# Mutating a nanobody against a DUF3024 protein

The target is a DUF3024 domain-containing protein from Xanthomonadaceae.

Target sequence: MIDSEELHATLRKALEDTSQVFTGHVQDADAYIAQGKDHLLAHVLDPPVLAVAVPNDHARSCKVTIDRLEGYALANSESYWLLYCPEDRLFWLAWGSDPLNLSLSGFSGTDALEVWLC

Starting nanobody, numbered sequentially rather than by an antibody scheme: QVQLQESGGGLEQPGGSLRLSCATSGVNIDVISKGWYRQAPGKQRELVATFKLEVLIKYADFVEGRFTISRDNAKNTVYLQMNGLRPEDTAVYYCHAEVIDLDVNERLDYWGQGTQVTVSS

In silico complex, binder last:
Amino acid sequence: MIDSEELHATLRKALEDTSQVFTGHVQDADAYIAQGKDHLLAHVLDPPVLAVAVPNDHARSCKVTIDRLEGYALANSESYWLLYCPEDRLFWLAWGSDPLNLSLSGFSGTDALEVWLC
Amino acid sequence: QVQLQESGGGLEQPGGSLRLSCATSGVNIDVISKGWYRQAPGKQRELVATFKLEVLIKYADFVEGRFTISRDNAKNTVYLQMNGLRPEDTAVYYCHAEVIDLDVNERLDYWGQGTQVTVSS
Repeated sequence: MIDSEELHATLRKALEDTSQVFTGHVQDADAYIAQGKDHLLAHVLDPPVLAVAVPNDHARSCKVTIDRLEGYALANSESYWLLYCPEDRLFWLAWGSDPLNLSLSGFSGTDALEVWLC
Repeated sequence: QVQLQESGGGLEQPGGSLRLSCATSGVNIDVISKGWYRQAPGKQRELVATFKLEVLIKYADFVEGRFTISRDNAKNTVYLQMNGLRPEDTAVYYCHAEVIDLDVNERLDYWGQGTQVTVSS
């Protein structure tokens, strides 16, 4: 079990580099990034919760190679989840109502905000 | 089944205003993005404005501050207030939604039937 403070620190560190966030069609990229960070931080789970997710049919057709994610949900808005997988050290976007039964979107990366805004 | 119902198009003079509405309905869905695209004859469909995650707004460059997207969550409705209309805004405007279908936990895109906006030259 990873300590809650360590998980939150991992997220905060990742938010220091938002260079992968797509800002096309955005009139003020800095404001958009700031709004996205504020939204993610307003939805951070304290404490984080255990999460289990598997690729759905669409993600498998996009050549996602992970069969099953066992990790942590760091943020959640309704059916929209930001997960962290300690094994690959990536953030993943996932969907569902139950953190122990989520579907992976197939999108992952080291830029947590990029994943959250995908 | 997700349905998008658009309304509010019509004929206007240059400098005029129109307000488009798009209501979303469906069971066991979570709407994560809604917005508007447009398509003029002979052109590709292009982004006009979109909401994502309740607060993140994008506008196409050609909007130039003339259009404002807004929403009413209680009615599952998004609006596009179009001011300062120009003849080049003439197009069919399509509502677009990204939803999570909670029966299959998949992100799906839905399009409305389109509403015609015509700005006289």

Every structure here is computed, and every change in binding is a prediction, not a measurement.

## V55I + L56T + L102F

In the binder's CDR2, Val55 rests against target His39, and Leu56 against target Tyr32, Gln35, Gly36 and Leu117. In CDR3, Leu102 grazes target Ser79 and Gly96. How do these mutations change binding?

They erode predicted binding severely, and the starting design remains the incumbent. No reliable pose emerges. Small, polar threonine may fill leucine's place poorly, though any of the mutations could be responsible.

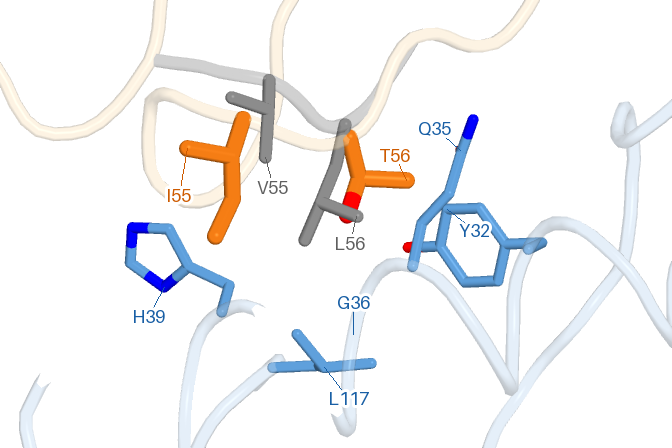
L56T and V55I, laid onto the earlier pose near target Tyr32, Gln35 and His39, with old side chains gray, new ones orange and target residues blue. Each close-up shows one of several predicted models, with close polar atoms joined by dashes; the discussion ignores those that don't recur across predictions.

## D30R + K58L + R107E

Binder Asp30, in CDR1, hydrogen-bonds to target Ser79, close to the like-charged Glu78. Binder Lys58 lies against target Val26 and Tyr32, and binder Arg107 against target Trp95. Does this variant outperform the incumbent?

No, it is predicted to underperform badly, with no dependable placement. Arginine might seem a natural partner for target Glu78, but it probably cannot reproduce aspartate's short-range bonds to Ser79.

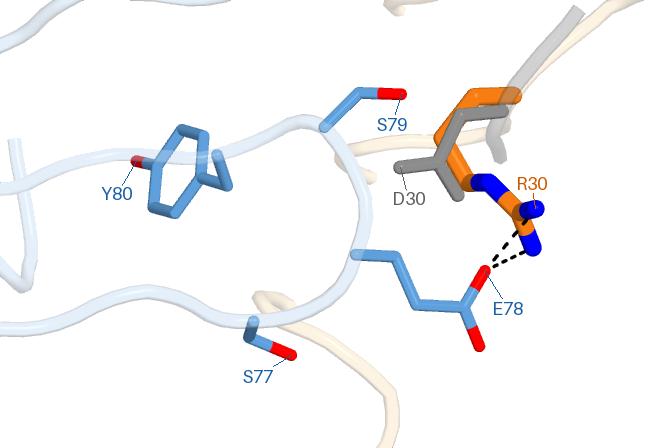
D30R beside target Glu78 and Ser79.

## D30L + L53Q + N105Y

This step replaces binder Asp30, the partner of target Ser79; binder Leu53, nestled against target His39, Tyr80 and Trp116; and binder Asn105, against target Trp95 and Gly96. A help, a hindrance, or neither?

A large predicted hindrance, and the complex cannot be modelled with confidence. Leucine's side chain cannot hydrogen-bond, while glutamine brings a polar group among aromatic rings. Either could be costly.

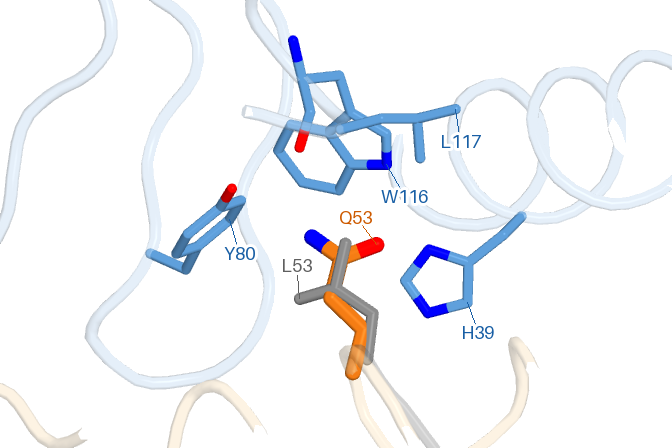
L53Q, laid onto the earlier pose, with target His39, Tyr80 and Trp116.

## K58L + N105Y + R107E

Binder Lys58 contacts target Val26 and Tyr32, while binder Asn105 and Arg107 both meet target Trp95. What does this combination do to binding?

It boosts predicted binding and becomes the incumbent. Leu58 keeps lysine's contacts without the charge. Tyr105 covers target Trp95 and Gly96 and adds a backbone hydrogen bond to target Asn56. Glu107 hydrogen-bonds to target Asn56, His58 and Trp95. Elsewhere, binder Tyr59 and Asp61 gain backbone bonds to target Gln27 and His25, respectively.

The richer polar network plausibly helps, though the credit is shared. All three mutations appeared in the two preceding variants, which casts suspicion on what those had in common: the loss of binder Asp30.

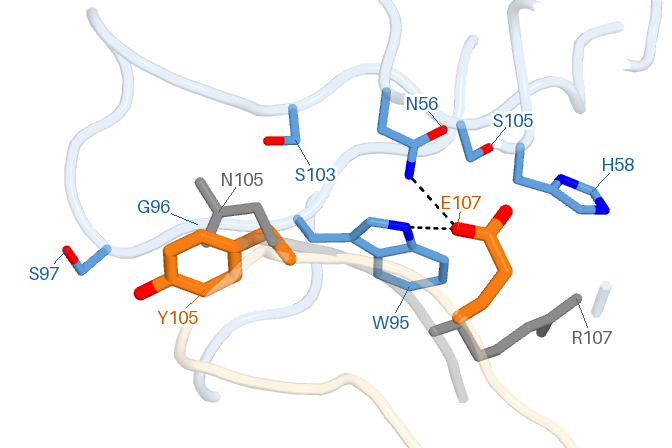
N105Y and R107E with target Asn56, His58, Trp95 and Gly96.

## L58E + E106L

Binder Leu58 sits against target Val26 and Tyr32. Binder Glu106 hydrogen-bonds to the backbone of target Asp57 and His58, despite sharing Asp57's charge. Does this pair beat the incumbent?

No, it falls far behind in the prediction and yields no trustworthy pose. A carboxylate probably suits the greasy patch poorly, and leucine at 106 relieves repulsion only by giving up side-chain hydrogen bonding.

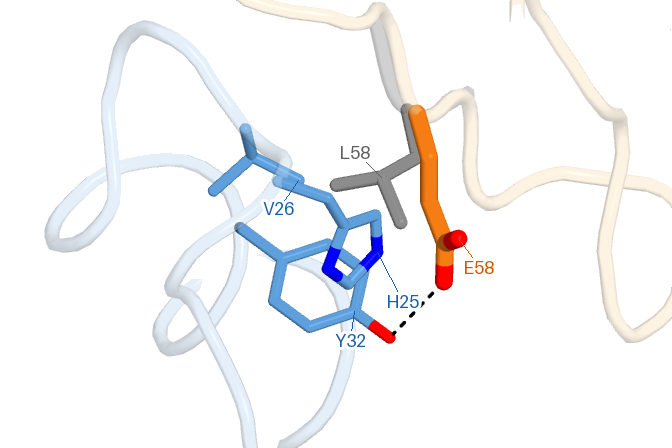
L58E near target His25, Val26 and Tyr32.

## D30T + K52R + Y59W

Binder Asp30 bonds to target Ser79, Lys52 to the backbone of target Leu117, and Tyr59 to the backbone of target Gln27. What is the verdict on these conservative-looking mutations?

They are a serious predicted hindrance, leaving the pose uncertain. Similar chemistry need not mean similar geometry: threonine lacks aspartate's reach, and arginine and tryptophan need more room. The culprit cannot be singled out.

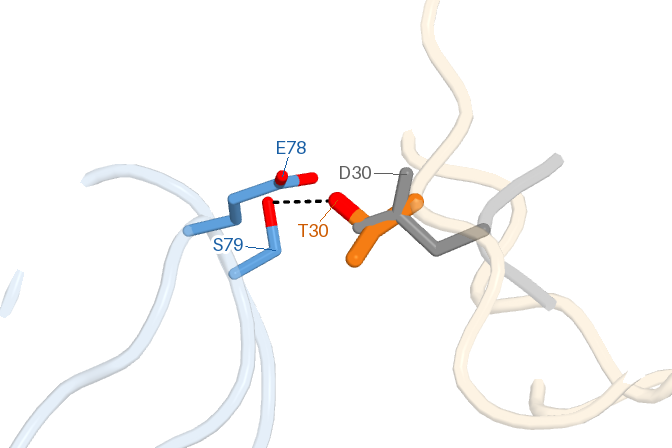
D30T beside target Glu78 and Ser79.

## L56I + L58P

Binder Leu56 now touches target Gln35 and Gly36, and binder Leu58 touches target Val26 and Tyr32. How does binding respond?

Predicted binding stays about the same, so the incumbent stands. Ile56 adds contacts with target Tyr32 and His39, and binder Ile57 gains a backbone bond to target Gln35. Pro58 keeps leucine's partners, but binder Tyr59 loses its packing against target Gln27. Gains and losses may cancel.

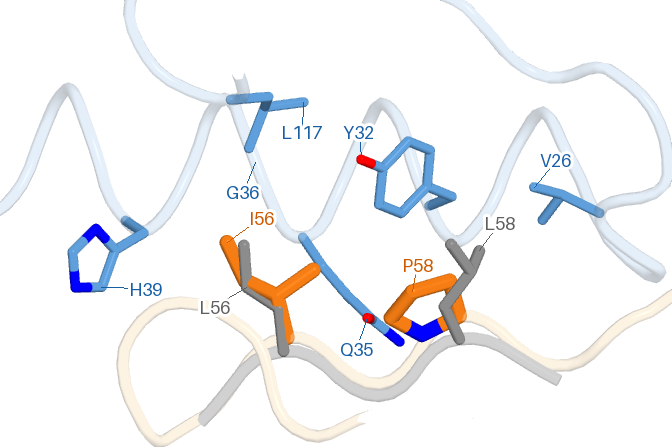
L56I and L58P with target Val26, Tyr32, Gln35 and His39.

## L56V + I100Y

Binder Leu56 lies along the target helix at Gln35 and Gly36, and binder Ile100 leans on target Trp95. Can this variant outperform the incumbent?

No, it is predicted to underperform. Val56 reaches the same target residues as isoleucine did, and Tyr100 still meets Trp95. However, binder Tyr105 loses target Trp95 and Gly96, and binder Ile32 loses target Tyr80. The larger ring at 100 may displace its neighbours.

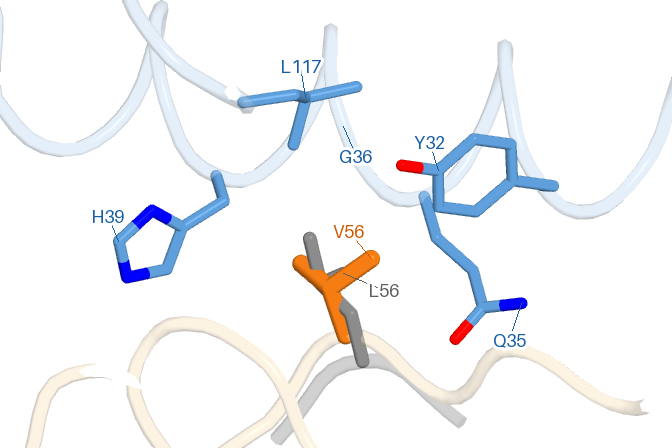
L56V with target Tyr32, Gln35, Gly36 and His39.

## K52R + L56S + Y105D

Binder Lys52 bonds to target Leu117's backbone, binder Leu56 contacts target Gln35 and Gly36, and binder Tyr105 covers target Trp95 and Gly96. Do these mutations help, hinder, or neither?

They hinder greatly in the prediction, and no convincing complex forms. Serine and aspartate strip nonpolar surface from two separate patches, a likely cost whatever arginine does.

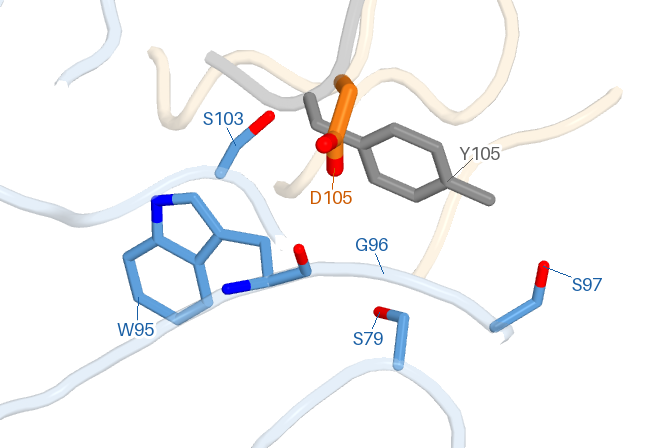
Y105D, laid onto the earlier pose, near target Trp95 and Gly96.

## L53M + Y105R

Binder Leu53 fits against target His39, Tyr80 and Trp116, and binder Tyr105 against target Trp95 and Gly96. What happens to binding?

Predicted binding drops sharply. Met53 keeps the same partners. Arg105 still touches target Trp95 and bonds to target Asn101's backbone, but loses Gly96 and the bond to Asn56. Binder Asp61 also lets go of target His25. A flexible, charged chain may be a poor substitute for a flat ring.

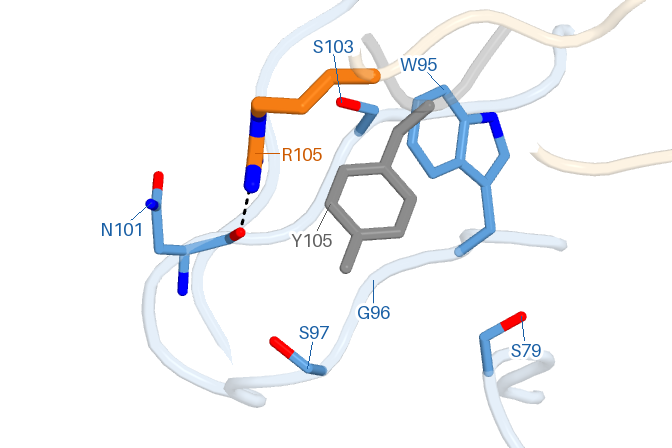
Y105R with target Trp95, Gly96 and Asn101.

## L102R + Y105F + E106D

Binder Leu102 only brushes target Ser79, Tyr105 covers target Trp95 and Gly96, and Glu106 bonds to the backbone of target Asp57 and His58. Does this trio surpass the incumbent?

No, it is predicted to be far weaker. Arg102 forms a salt bridge with target Glu78, and Phe105 makes broad contact but loses the backbone bond to target Asn56. Asp106 bonds to Asn56 instead of glutamate's partners, perhaps because it is shorter. Binder Asp61 loses target His25. The salt bridge apparently cannot repay these losses.

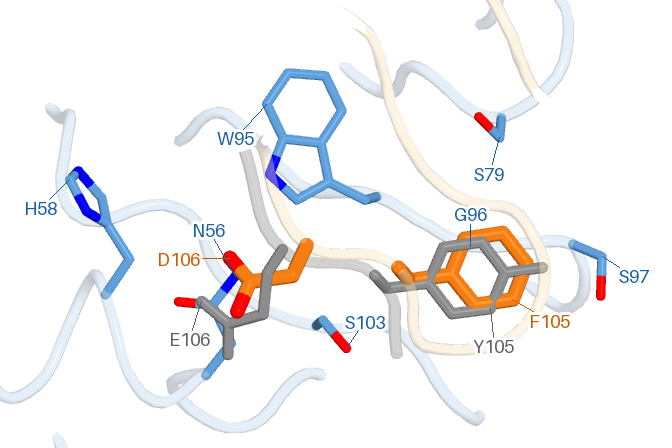
Y105F and E106D with target Asn56, His58, Trp95 and Gly96.

## V55T + L56I

Binder Val55 hardly reaches target His39, while binder Leu56 touches target Gln35 and Gly36. Is this step a help, a hindrance, or neither?

A predicted help, and the variant becomes the incumbent. Thr55 only skims the target, but Ile56 meets target Tyr32, Gln35 and His39. Binder Lys52 gains a hydrogen bond to target Tyr32, and binder Ile57 a backbone bond to target Gln35.

Isoleucine may seat the loop better, with threonine suiting an exposed edge. Since L56I gave no net gain alongside L58P, its companion seems to matter.

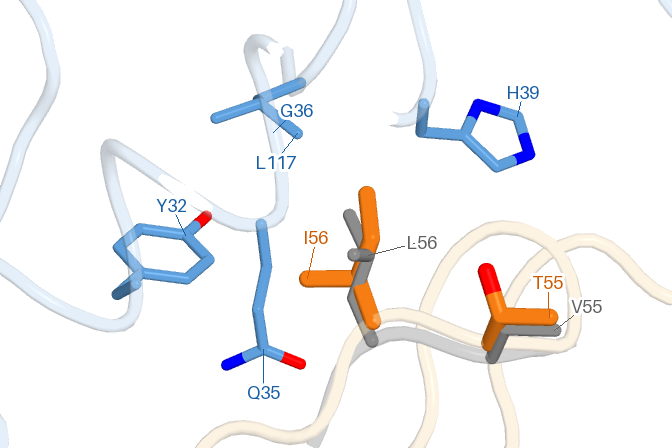
L56I and V55T with target Tyr32, Gln35 and His39.

## K34L + I57T + L108Y

Binder Lys34 and Leu108 have no lasting target contact, and binder Ile57 bonds to target Gln35 through its backbone. How does changing them affect binding?

It strengthens predicted binding, and all three mutations carry forward. Thr57 keeps the backbone bond and adds a side-chain bond to target Gln35, as its hydroxyl allows. That is the visible gain, but Leu34 and Tyr108, still without steady contacts, could contribute by shaping the binder's loops.

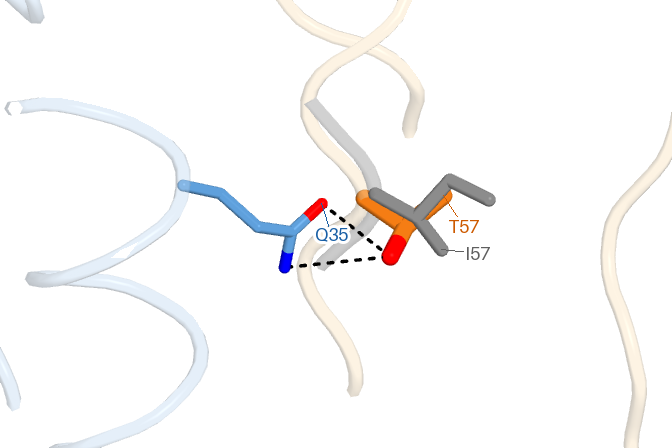
I57T beside target Gln35.

## Y59N + Y105S + E107R

Binder Tyr59 pairs with target Gln27, Tyr105 covers target Trp95 and Gly96, and Glu107 bonds to target Asn56, His58 and Trp95. Does this variant do better than the incumbent?

No, its predicted binding is much worse. Asn59 and Ser105 scarcely touch the target, and Arg107 retains only packing against Trp95. Binder Thr57 and Glu106 each lose a bond too. Removing two rings and a polar network probably loosens both ends of the interface.

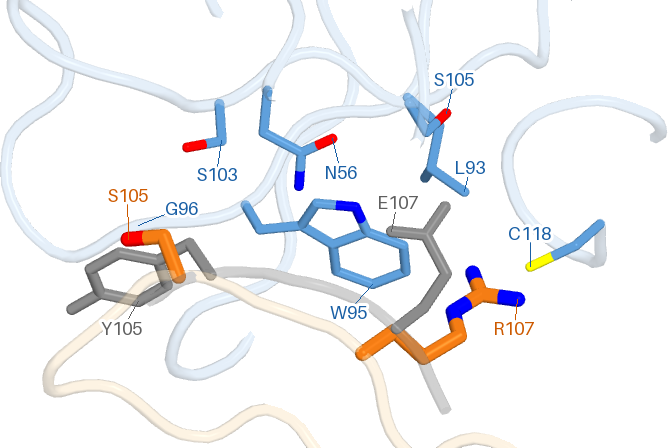
E107R and Y105S near target Asn56, Trp95 and Ser103.

## T57I + I100G + D103E

Binder Thr57 bonds to target Gln35, binder Ile100 rests on target Trp95, and binder Asp103 has no regular partner. Where does the verdict fall?

On a major predicted hindrance. Ile57 loses the side-chain bond, Gly100 all but leaves target Trp95, and Glu103 stays unengaged. Binder Glu107 also loses its bond to target His58. Earlier incumbents carried Ile57, so glycine's lost packing and added flexibility may be the larger problem.

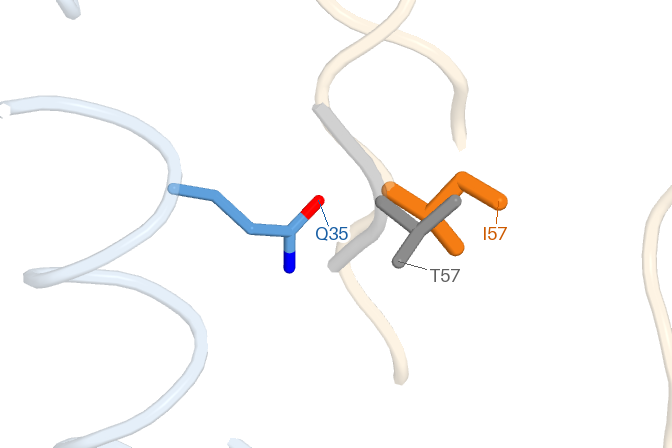
T57I beside target Gln35.

## D30S + I56S

Binder Asp30 holds target Ser79, and binder Ile56 lies against target Tyr32, Gln35 and His39. What do two serines do to binding?

They erode it heavily in the prediction, with no credible pose. Serine is probably too short to replace aspartate's bonds and too small and polar to replace isoleucine's packing. Both positions have figured in earlier collapses.

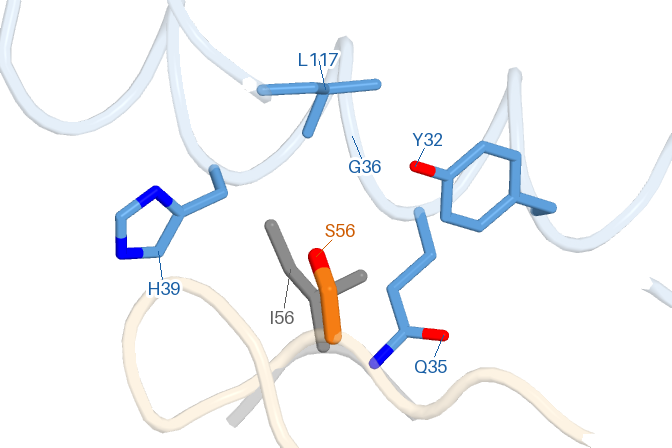
I56S near target Tyr32, Gln35 and His39.

## I100P + L102A + Y105K

Binder Ile100 and Tyr105 both contact target Trp95, while binder Leu102 grazes target Ser79. Does this variant outperform the incumbent?

No, it is predicted to trail by a wide margin. Pro100 still touches target Trp95, and Ala102 makes no steady contact. Lys105 keeps the backbone bond to target Asn56 but loses Trp95 and Gly96, and binder Glu107 loses target His58. The missing ring, perhaps with proline's constraint on the loop, likely unsettles CDR3.

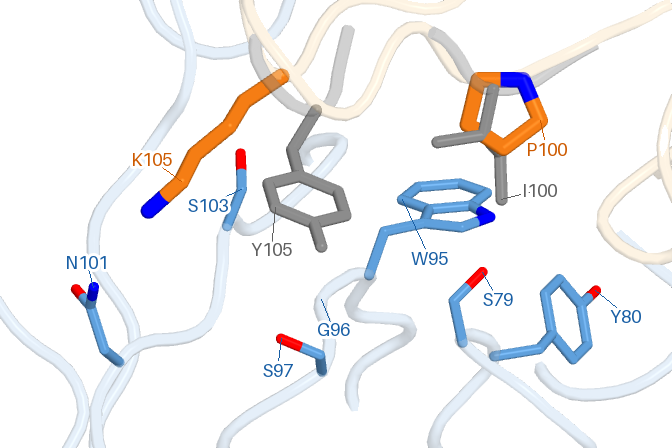
Y105K and I100P near target Tyr80, Trp95 and Gly96.

## What this target wants

The best design carries K34L + V55T + L56I + I57T + K58L + N105Y + R107E + L108Y. It has a confidently modelled interface and is predicted to bind far better than the start.

Final sequence: QVQLQESGGGLEQPGGSLRLSCATSGVNIDVISLGWYRQAPGKQRELVATFKLETITLYADFVEGRFTISRDNAKNTVYLQMNGLRPEDTAVYYCHAEVIDLDVYEEYDYWGQGTQVTVSS

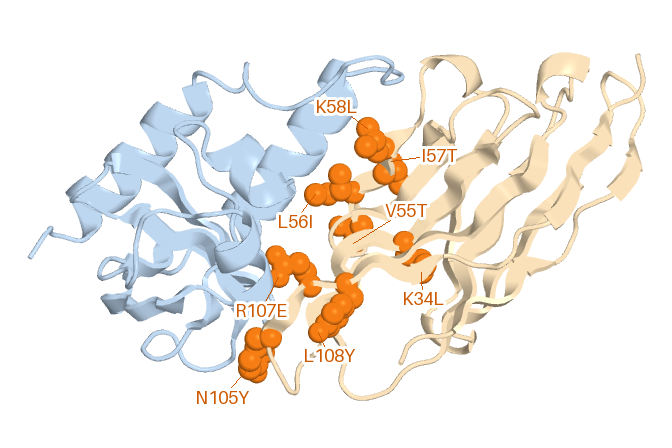
The final complex, with the target pale blue, the binder pale orange and side chains that differ from the start as orange spheres.

Because mutations always came in groups, each preference is an inference. In CDR2, the predictions favor nonpolar side chains for packing: Leu53 against target His39, Tyr80 and Trp116, Ile56 along the target helix, and Leu58 against target Val26 and Tyr32. Among them, binder Lys52 and Thr57 supply hydrogen bonds, while binder Tyr59 and Asp61 pair with the target's backbone at Gln27 and His25.

In CDR3, they favor Ile100 and Tyr105 against target Trp95, with Glu106 and Glu107 bonding to the target's Asn56–His58 stretch. In CDR1, they favor Ile32 against target Tyr80 and Trp95, and Asp30 bonded to target Ser79. Every variant replacing Asp30 loses a reliable pose.

The predictions argue against small polar residues at binder position 56, a negative charge at 58, arginine at 52, and replacing Ile100 or Tyr105. They also discourage trading established hydrogen bonds for what looks like a better match of charges.